The target is UPF0235 protein PAM7971_00148 from Rhodobacterales.

Target sequence: MSNTALSDKDKLQADLRAAVQENTVHVRVTPKASRNAVLMQDGAVRVYVTCVPENGKATKEVVKLLAKTLGVSKSQIALLRGAISRDKVFQITGL

Starting antibody Fv, with its heavy chain (HC) and light chain (LC) each numbered sequentially: VH: QVQLVQSGAEVKKPGASVKVSCKASGYTFTGALIHWVRQAPGQGLEWMGYINPGDDLIKYNEKFRGKATMTSDTSASTAYMELSSLRSDDTAVYYCARQPDQSLELDYWGQGTTVTVSS VL: DIVMTQSPSTLSASVGDRVTITCKASQDIKKYLAWYQQKPGKAPKLLISDASKLQSGVPSRFSGSGSGTEFTLTISSLQPDDFATYFCQQVYTVPTTFGQGTKLEIK

Predicted complex (target, then binder):
């Protein structure tokens, strides 16, 4: 290798970018998790957030995590469906 | 019986601002997005953006970024839209409308708030 | 942004007529299209979702069809209550966009 190994973050970013199809990604969200995380599992994107559902911050936190993982700004991400559902659909532009 | 009731008509001078309210009832306010749509006299419908009252996630149509500011108050089940630096071409009816969780369609609409900007 | 173009802009018809309104999208929007009815001085009313799914309480004389880039709203036998302006909306992407409207007038 050119003396730099790919990080787990770099692999996750590549996998998440590949899961975006026609500028759209389907995400399953688990609130009240022990830590914030994005995982690829069984061909699905799973997002874990520490937010409690009652505070209403889960979707906004999911947008933050997706933006960070994808390497894009939050303005490139829009919720299309699933405001209160654990199954959410986002538009991602500029990949 | 889902209902969105908007504040009354406003007449403003250029340069002023206006804040339109949209009070929701008959459903869980944090369970749906609130959209704002405008209709200038004799014109079609123009989407301005949405707010998720559950977490204040907001998406603006870029045309209205800097012109419109969307907020909500969950304790009052009310969404707000403030328009700044009003011009005569901001004269329109402004609607709030509900997007249920499943899609971007707008299944219930407020009665509209007429904002008239004249010198 | 996805441009939605309706035709015709104005349609004159008589009670009992079959009328068809067309909506064209500037790109493939699958079935993510809604139809609205708006009467003067009133807010729009959702008629059709998912291109063809009739909303509760909407008379069965209304129907929608199409996918991809071309969609139609059909009223099989026009009633006096149907004279209004009709809008399509693409609900595929943000910004969501509306057609310019079709005014259905009594002949």
């Amino acid at each position: 290798m050119s003396n730099t190994a790919l990080s787990d973050k770099d692999k996750l970013q590549a996998d998440l970018r590949a899961a975006v199809q026609e500028n759209t990604v389907h995400v399953r969200v688990t609130p009240k998790a022990s830590r914030n995380a994005v995982l690829m599992q069984d061909g699905a994107v799973r997002v874990y957030v520490t937010c409690v559902p009652e505070n209403g911050k889960a979707t906004k936190e999911v947008v933050k995590l997706l933006a960070k993982t994808l390497g894009v700004s939050k303005s490139q991400i829009a919720l299309l469906r699933g405001a209160i559902s654990r199954d959410k659909v986002f538009q991602i532009t500029g990949l | 019986q889902v209902q969105l009731v908007q504040s009354g008509a406003e007449v403003k001078k250029p340069g002023a601002s206006v804040k339109v309210s949209c009070k929701a009832s008959g459903y869980t306010f944090t369970g749906a997005l609130i959209h704002w749509v405008r209709q200038a006299p004799g014109q079609g419908l123009e989407w301005m953006g949405y707010i998720n009252p559950g977490d204040d996630l907001i998406k603006y149509n870029e045309k209205f970024r800097g012109k419109a500011t969307m907020t909500s108050d969950t304790s009052a089940s009310t969404a707000y839209m403030e328009l700044s630096s009003l011009r005569s071409d901001d004269t329109a009816v402004y609607y709030c409308a509900r997007q249920p969780d499943q899609s971007l369609e707008l299944d219930y609409w407020g009665q509209g708030t007429t904002v008239t900007v004249s010198s | 942004d996805i441009v939605m173009t309706q035709s015709p802009s104005t349609l004159s018809a008589s009670v009992g007529d079959r009328v068809t309104i067309t909506c064209k999208a500037s790109q493939d929007i699958k079935k993510y299209l809604a139809w609205y009815q708006q009467k003067p001085g009133k807010a729009p009313k959702l008629l059709i979702s998912d291109a063809s799914k009739l909303q509760s309480g909407v008379p069965s004389r209304f129907s929608g069809s199409g996918s991809g880039t071309e969609f139609t709203l059909t009223i099989s036998s026009l009633q006096p209550d149907d004279f209004a302006t009709y809008f399509c909306q693409q609900v595929y992407t943000v910004p969501t966009t509306f057609g310019q409207g079709t005014k259905l007038e009594i002949k």

All structures and binding effects here come from calculation rather than measurement.

How do HC D55->Y and HC S103->D affect the starting design, our first template? In CDR-H2, D55 lies against target K57 and K60 and hydrogen-bonds to the backbone of target T59 and K60. In CDR-H3, S103 grazes target L80 and R81.

Prediction: The mutant is strongly disfavored by the calculation and cannot be placed reliably on the target. A bulky tyrosine probably cannot reproduce aspartate's backbone hydrogen bonds, though either mutation could be responsible.

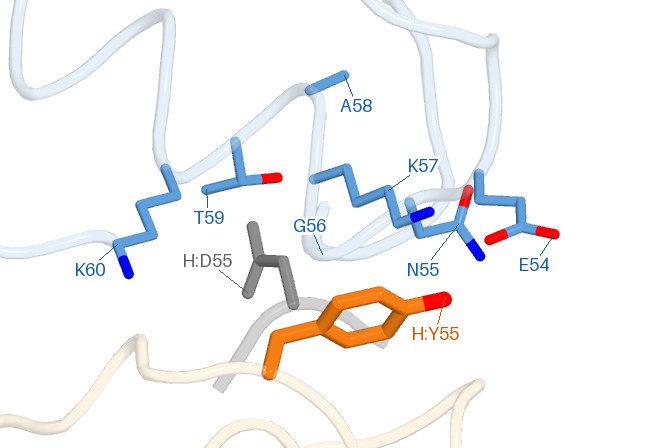
HC D55->Y is shown near target K57, T59 and K60, with the old side chain gray, the new one orange and target residues blue. These views use one predicted model apiece and draw its polar contacts as dashes; the text goes by what most predictions agree on, which may be fewer bonds.

What does HC D101->P do? This CDR-H3 aspartate rests against target G82 and I84, shares a backbone-to-backbone hydrogen bond with G82, and also bonds to the backbone of target A83 and I84.

Prediction: The result is a large predicted loss, with no dependable binding mode. Proline lacks both a backbone NH and a carboxylate and restricts loop shape, so it likely dismantles this network.

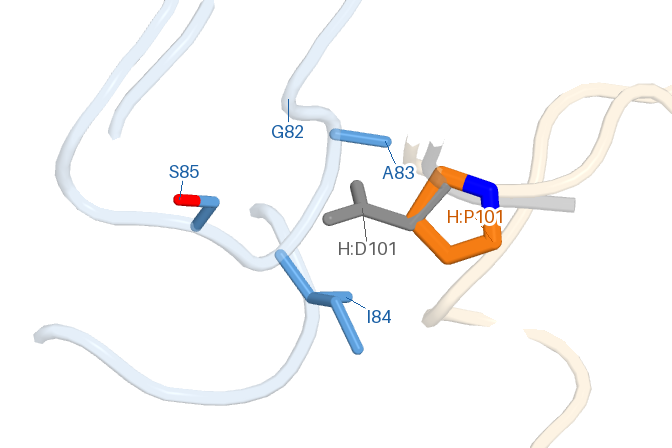
HC D101->P appears beside target G82, A83, I84 and S85.

What follows from HC G31->R in CDR-H1, where glycine only brushes target I84?

Prediction: The mutation is predicted to be helpful, and this mutant becomes the template. Arginine lies against target I84, its long aliphatic stem probably covering nonpolar surface that glycine could not reach.

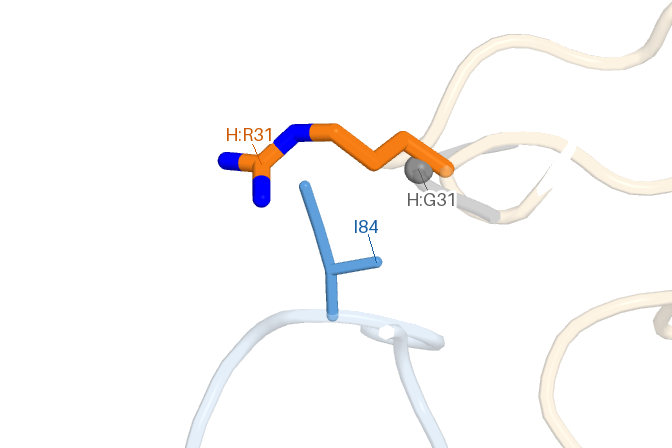
HC G31->R is drawn with target I84.

How do HC G54->A and LC Y92->R fare together? G54 in CDR-H2 skims target N55, G56 and K57, while Y92 in CDR-L3 hydrogen-bonds to target E22.

Prediction: The pair is favored by the calculation, and both join the template. Alanine settles against target G56, and arginine forms a salt bridge with target E22. Closer packing and charge pairing are both plausible contributors, but their effects cannot be separated.

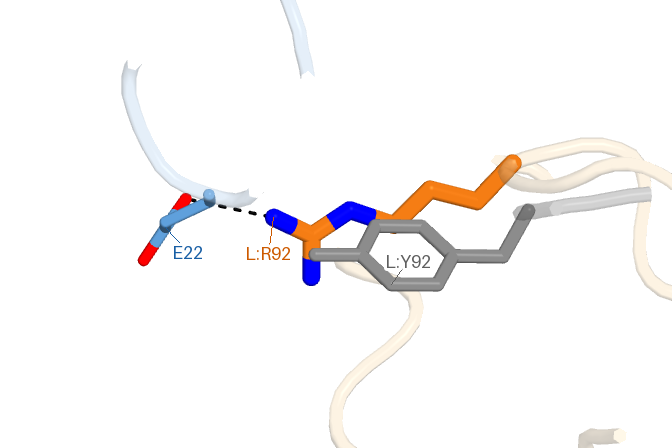
LC Y92->R is shown with target E22.

What happens with HC Y50->M and HC K59->V in CDR-H2? Y50 contacts target L79 and hydrogen-bonds to its backbone. K59 bonds to the backbone of target S75 and leans on target A78.

Prediction: The combination is predicted to be highly damaging, leaving the binding mode uncertain. Neither new side chain can donate a hydrogen bond, which may release the target strand and the helical turn before it.

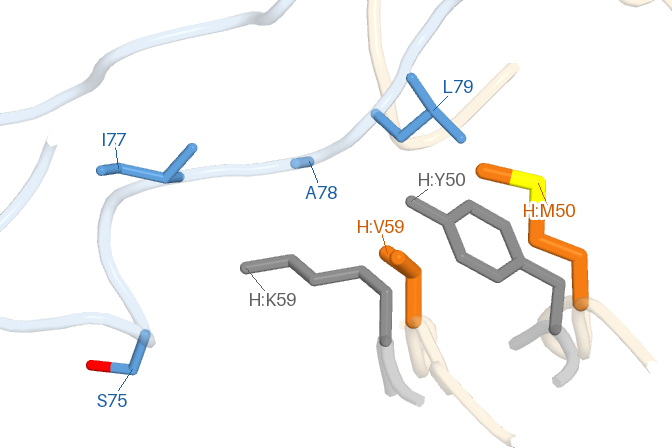
HC Y50->M and HC K59->V appear with target S75, A78 and L79.

How does HC D101->W compare with the template, whose aspartate hydrogen-bonds along the backbone of target G82, A83 and I84?

Prediction: It is a far poorer predicted binder, and no convincing complex emerges. The indole ring is probably too large here, and it cannot accept hydrogen bonds as a carboxylate does.

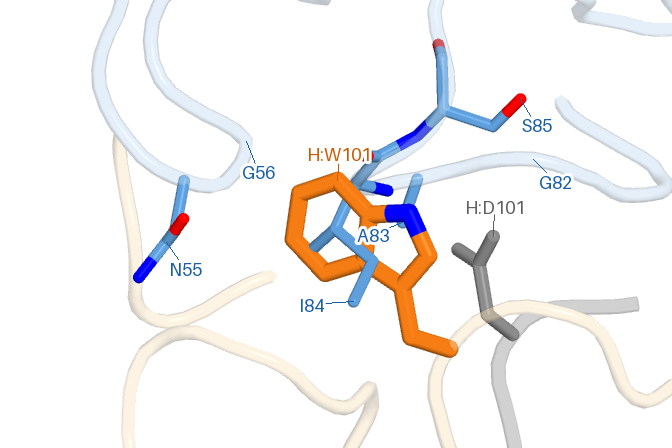
HC D101->W is overlaid on the template's pose, near target N55, G56 and G82 through S85.

What about HC D101->T with HC Q102->W? D101 holds the target loop from G82 to I84, whereas its CDR-H3 neighbor Q102 lightly touches target R81, G82 and S85.

Prediction: The calculation strongly disfavors this mutant and finds no reliable placement for it. Loss of the carboxylate, crowding by tryptophan, or both could be the cause.

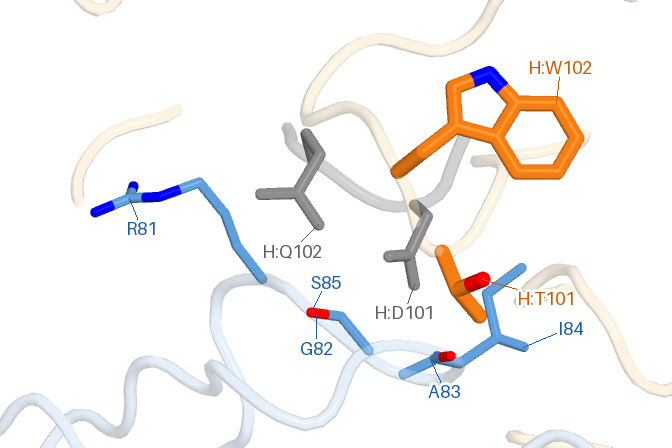
HC D101->T and HC Q102->W are overlaid on the template's pose, beside target R81 through S85.

What is the effect of HC L57->W with LC V91->Y? L57 in CDR-H2 sits against T59, K60 and V63 of a target helix, and V91 in CDR-L3 just reaches target R81.

Prediction: The pair is predicted to be very harmful. Tryptophan meets the same helix residues, while tyrosine makes no lasting target contact. These contacts do not explain so large a loss, though the added bulk might distort the binder's loops.

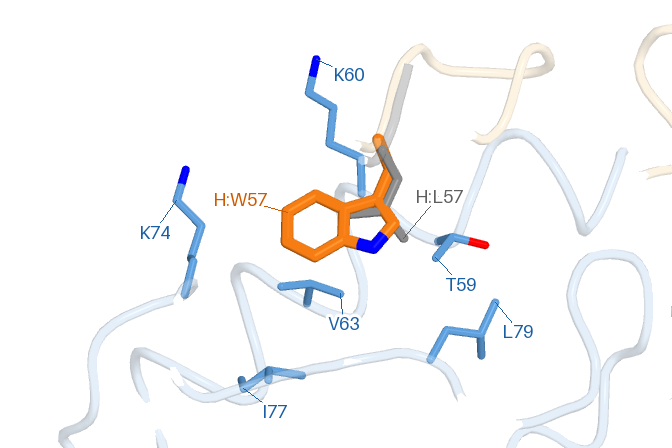
HC L57->W is shown among target T59, K60, V63 and L79.

Does HC S103->E matter, given serine's marginal contact with target L80 and R81?

Prediction: It is predicted to be harmless but no better, so the template stands. Glutamate only grazes target R81. HC L104 gains contact with R81 as LC Y32 loses it, and HC L57 reaches target L79. Tolerance of an acid here suggests that HC D55->Y was the main problem in the first mutant.

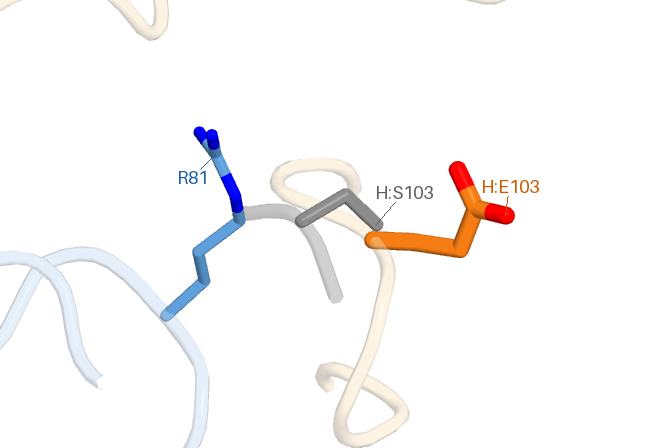
HC S103->E is drawn beside target R81.

What comes of HC N52->D in CDR-H2, where asparagine hydrogen-bonds to the backbone of target G56?

Prediction: A large predicted loss follows, with no trustworthy bound arrangement. Aspartate has nearly the same shape, but its side chain cannot donate a hydrogen bond. It may also place an unwelcome charge near a backbone carbonyl and the acidic HC D55.

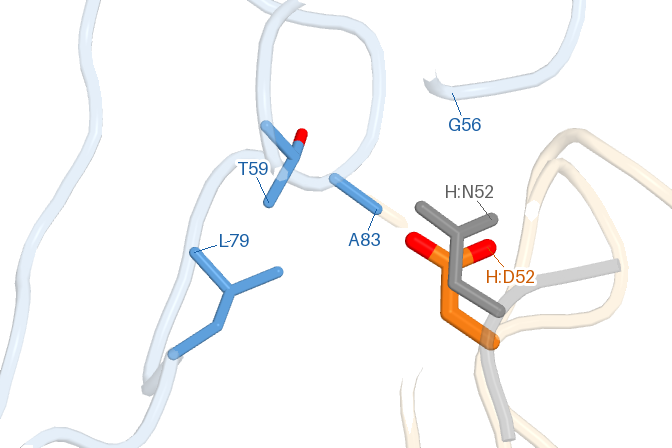
HC N52->D appears with target G56, T59, L79 and A83.

How do HC L104->I and LC V91->D perform? L104 in CDR-H3 rests on target L80, and LC V91 is at the fringe of target R81.

Prediction: This is a much poorer predicted binder, whose position on the target is unresolved. Isoleucine's earlier branching could spoil the fit, or aspartate could be costly to bury where valine was.

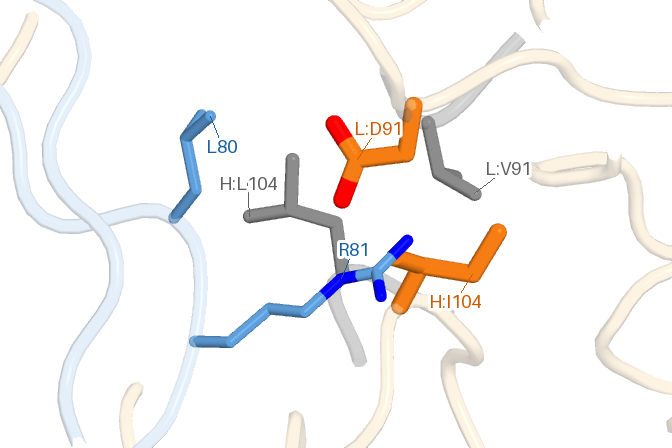
HC L104->I and LC V91->D are shown with target L80 and R81.

What does HC D56->N change, when this CDR-H2 aspartate makes only glancing contact with target K60?

Prediction: The mutation is predicted to be tolerated, without advantage, and is not kept. Asparagine touches target K60 just as lightly, so the charge here seems dispensable despite the nearby lysine.

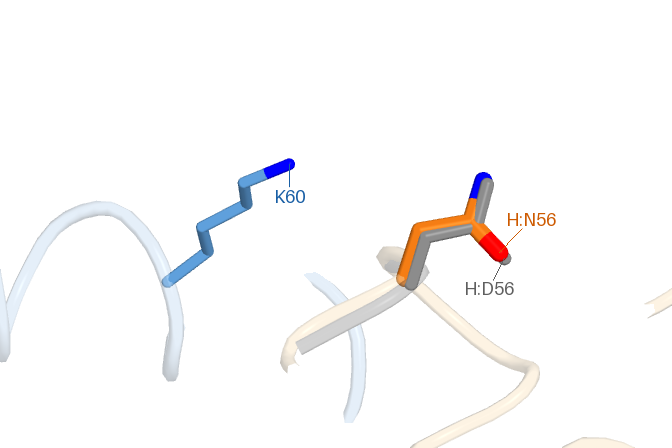
HC D56->N is drawn next to target K60.

What results from HC Q102->S with LC V91->T? The glutamine skims target R81, G82 and S85, and the valine skims R81.

Prediction: There is a predicted gain, and both mutations enter the template. Serine brushes target L80 and R81, while threonine has no persistent target contact. HC D101 still bonds to the backbone of target G82, but no longer through its own backbone. CDR-H3 may sit more comfortably, although the contacts offer no clear explanation.

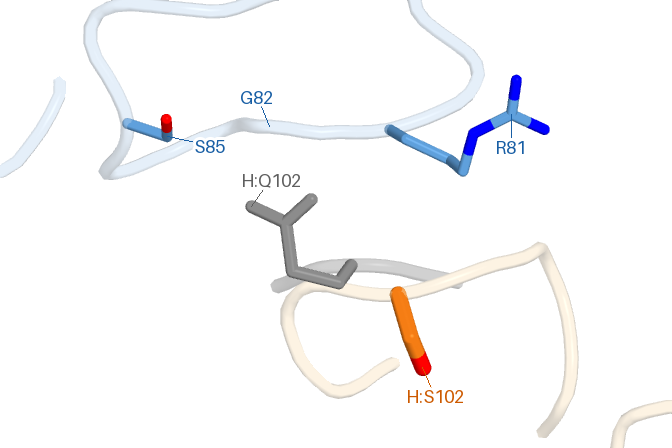
HC Q102->S appears near target R81, G82 and S85.

How does the template respond to HC D101->S with LC R92->H? D101 now bonds to the backbone of target G82 and A83 and lies against target G82 and I84. R92 forms the salt bridge with target E22.

Prediction: The mutant is disfavored by the calculation. Serine keeps contact with target I84 and bonds backbone to backbone with G82, but loses the bond to A83. Histidine only grazes target L80, and the salt bridge is gone. Either missing polar contact could account for the decline.

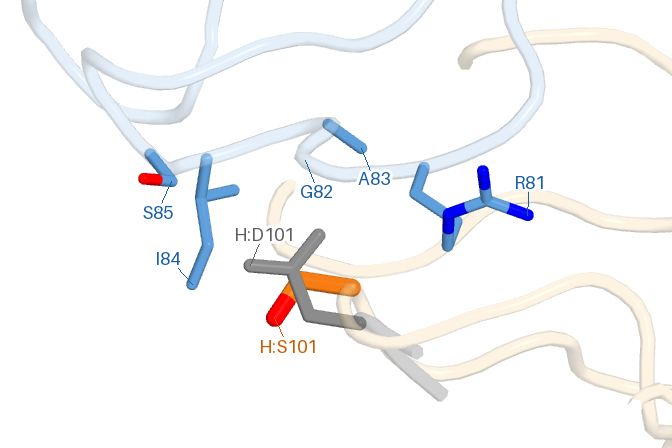
HC D101->S is shown along target R81 through S85.

Where does HC T30->L with HC D101->T lead? T30 in CDR-H1 scarcely meets target N55, while D101 engages target G82, A83 and I84.

Prediction: The pair is predicted to be harmful. Leucine finds no stable contact, and threonine touches target I84 without aspartate's hydrogen bonds, a likely cost. HC L33 also loses target A83, and HC L104 loses target L80. A complex is still modelled, hinting that HC Q102->W added to the earlier threonine mutant's loss, though the templates differ.

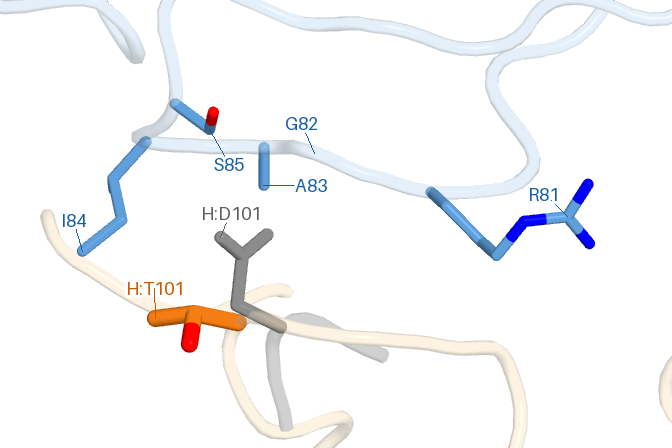
HC D101->T is drawn with target R81 through S85.

What difference does HC S102->T make, where serine lightly contacts target L80 and R81?

Prediction: The calculation is essentially indifferent, and serine stays. Threonine brushes target R81, LC Y32 gains a hydrogen bond to that arginine, and packing against target A83 passes from HC L33 to HC D101. These small shifts may cancel out.

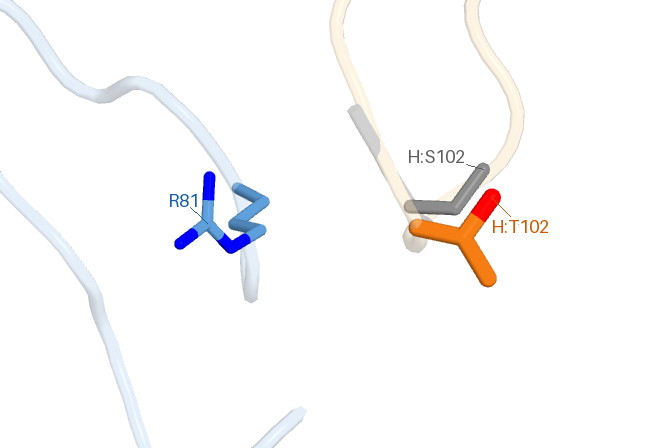
HC S102->T appears beside target R81.

How do HC L57->I and LC R92->L affect the design? L57 nestles against target T59, K60 and V63, and R92 pairs with target E22.

Prediction: Together they are predicted to be severely damaging. Isoleucine keeps the helix contacts, but the new leucine loses the salt bridge and merely skims target L80 and R81. HC D55 loses its contact with target K57 and its bond to T59, and HC L33 loses target A83. New contacts from HC D101 to target S85 and LC T93 to target Q91 apparently cannot compensate. Both the lost charge pair and a shifted CDR-H2 may contribute.

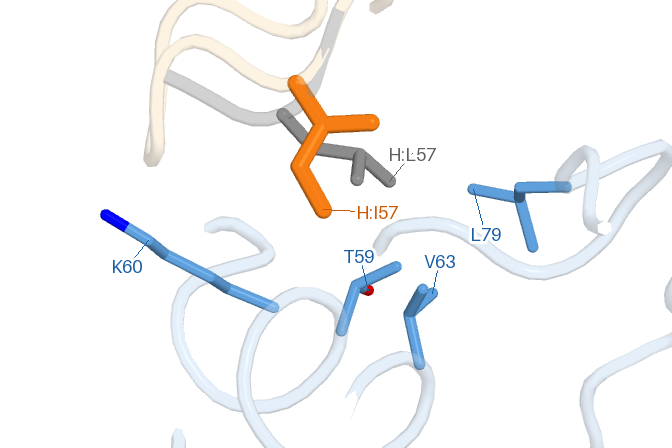
HC L57->I is shown with target T59, K60, V63 and L79.

What do HC S102->K and LC R92->K do? The serine borders target L80 and R81, and the arginine makes the salt bridge to target E22.

Prediction: The pair is predicted to be tolerated, with no clear gain, and the template is unchanged. HC K102 remains peripheral, while LC K92 preserves the salt bridge. Positive charge therefore seems to matter more at LC 92 than arginine's particular shape.

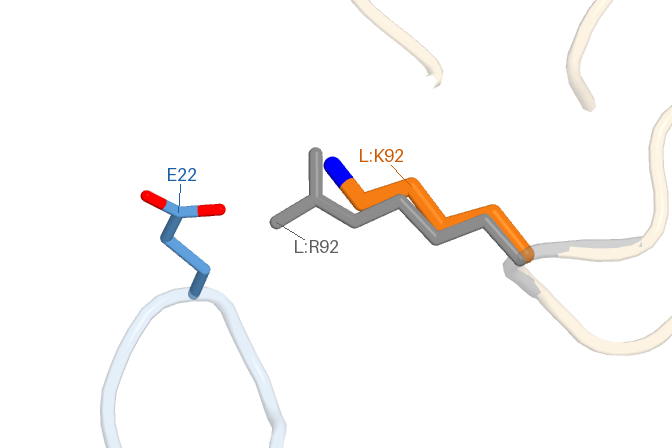
LC R92->K is drawn with target E22.

The best design, a far better predicted binder than the start, carries HC G31->R, HC G54->A, HC Q102->S, LC V91->T and LC Y92->R.

Its sequence is: VH: QVQLVQSGAEVKKPGASVKVSCKASGYTFTRALIHWVRQAPGQGLEWMGYINPADDLIKYNEKFRGKATMTSDTSASTAYMELSSLRSDDTAVYYCARQPDSSLELDYWGQGTTVTVSS VL: DIVMTQSPSTLSASVGDRVTITCKASQDIKKYLAWYQQKPGKAPKLLISDASKLQSGVPSRFSGSGSGTEFTLTISSLQPDDFATYFCQQTRTVPTTFGQGTKLEIK

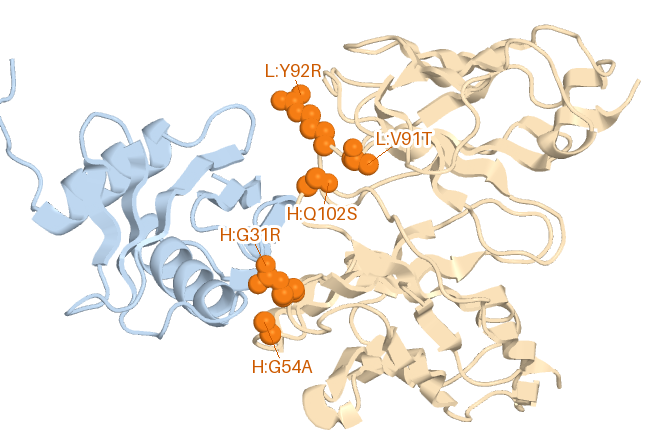
The final complex is shown with the target pale blue, the binder pale orange and the side chains that differ from the start as orange spheres.

The predictions favor a binder that hydrogen-bonds to this target's exposed backbone. They prefer aspartate at HC 101 for the target loop around G82 and A83, and asparagine at HC 52 near target G56. Paired mutations also support keeping HC D55 for target T59 and K60, and the donors HC Y50 and HC K59 for target L79 and S75.

Around these bonds, the favored design places leucines at HC 57 and HC 104 against the target helix and L80, alanine at HC 54 against target G56, and arginine at HC 31, which covers target I84 and, in the final model, hydrogen-bonds to target N55. Target E22 is best met by arginine or lysine at LC 92, alongside LC K30.

HC 56, 102 and 103 allow some variety, and serine at HC 102 is favored together with threonine at LC 91. The calculations argue against replacing HC D101 or putting an acid at HC 52. Less certainly, because the mutations came in pairs, they also disfavor removing the positive charge at LC 92, adding an acid at LC 91, or introducing large aromatic rings at HC 55, HC 57, HC 102 or LC 91.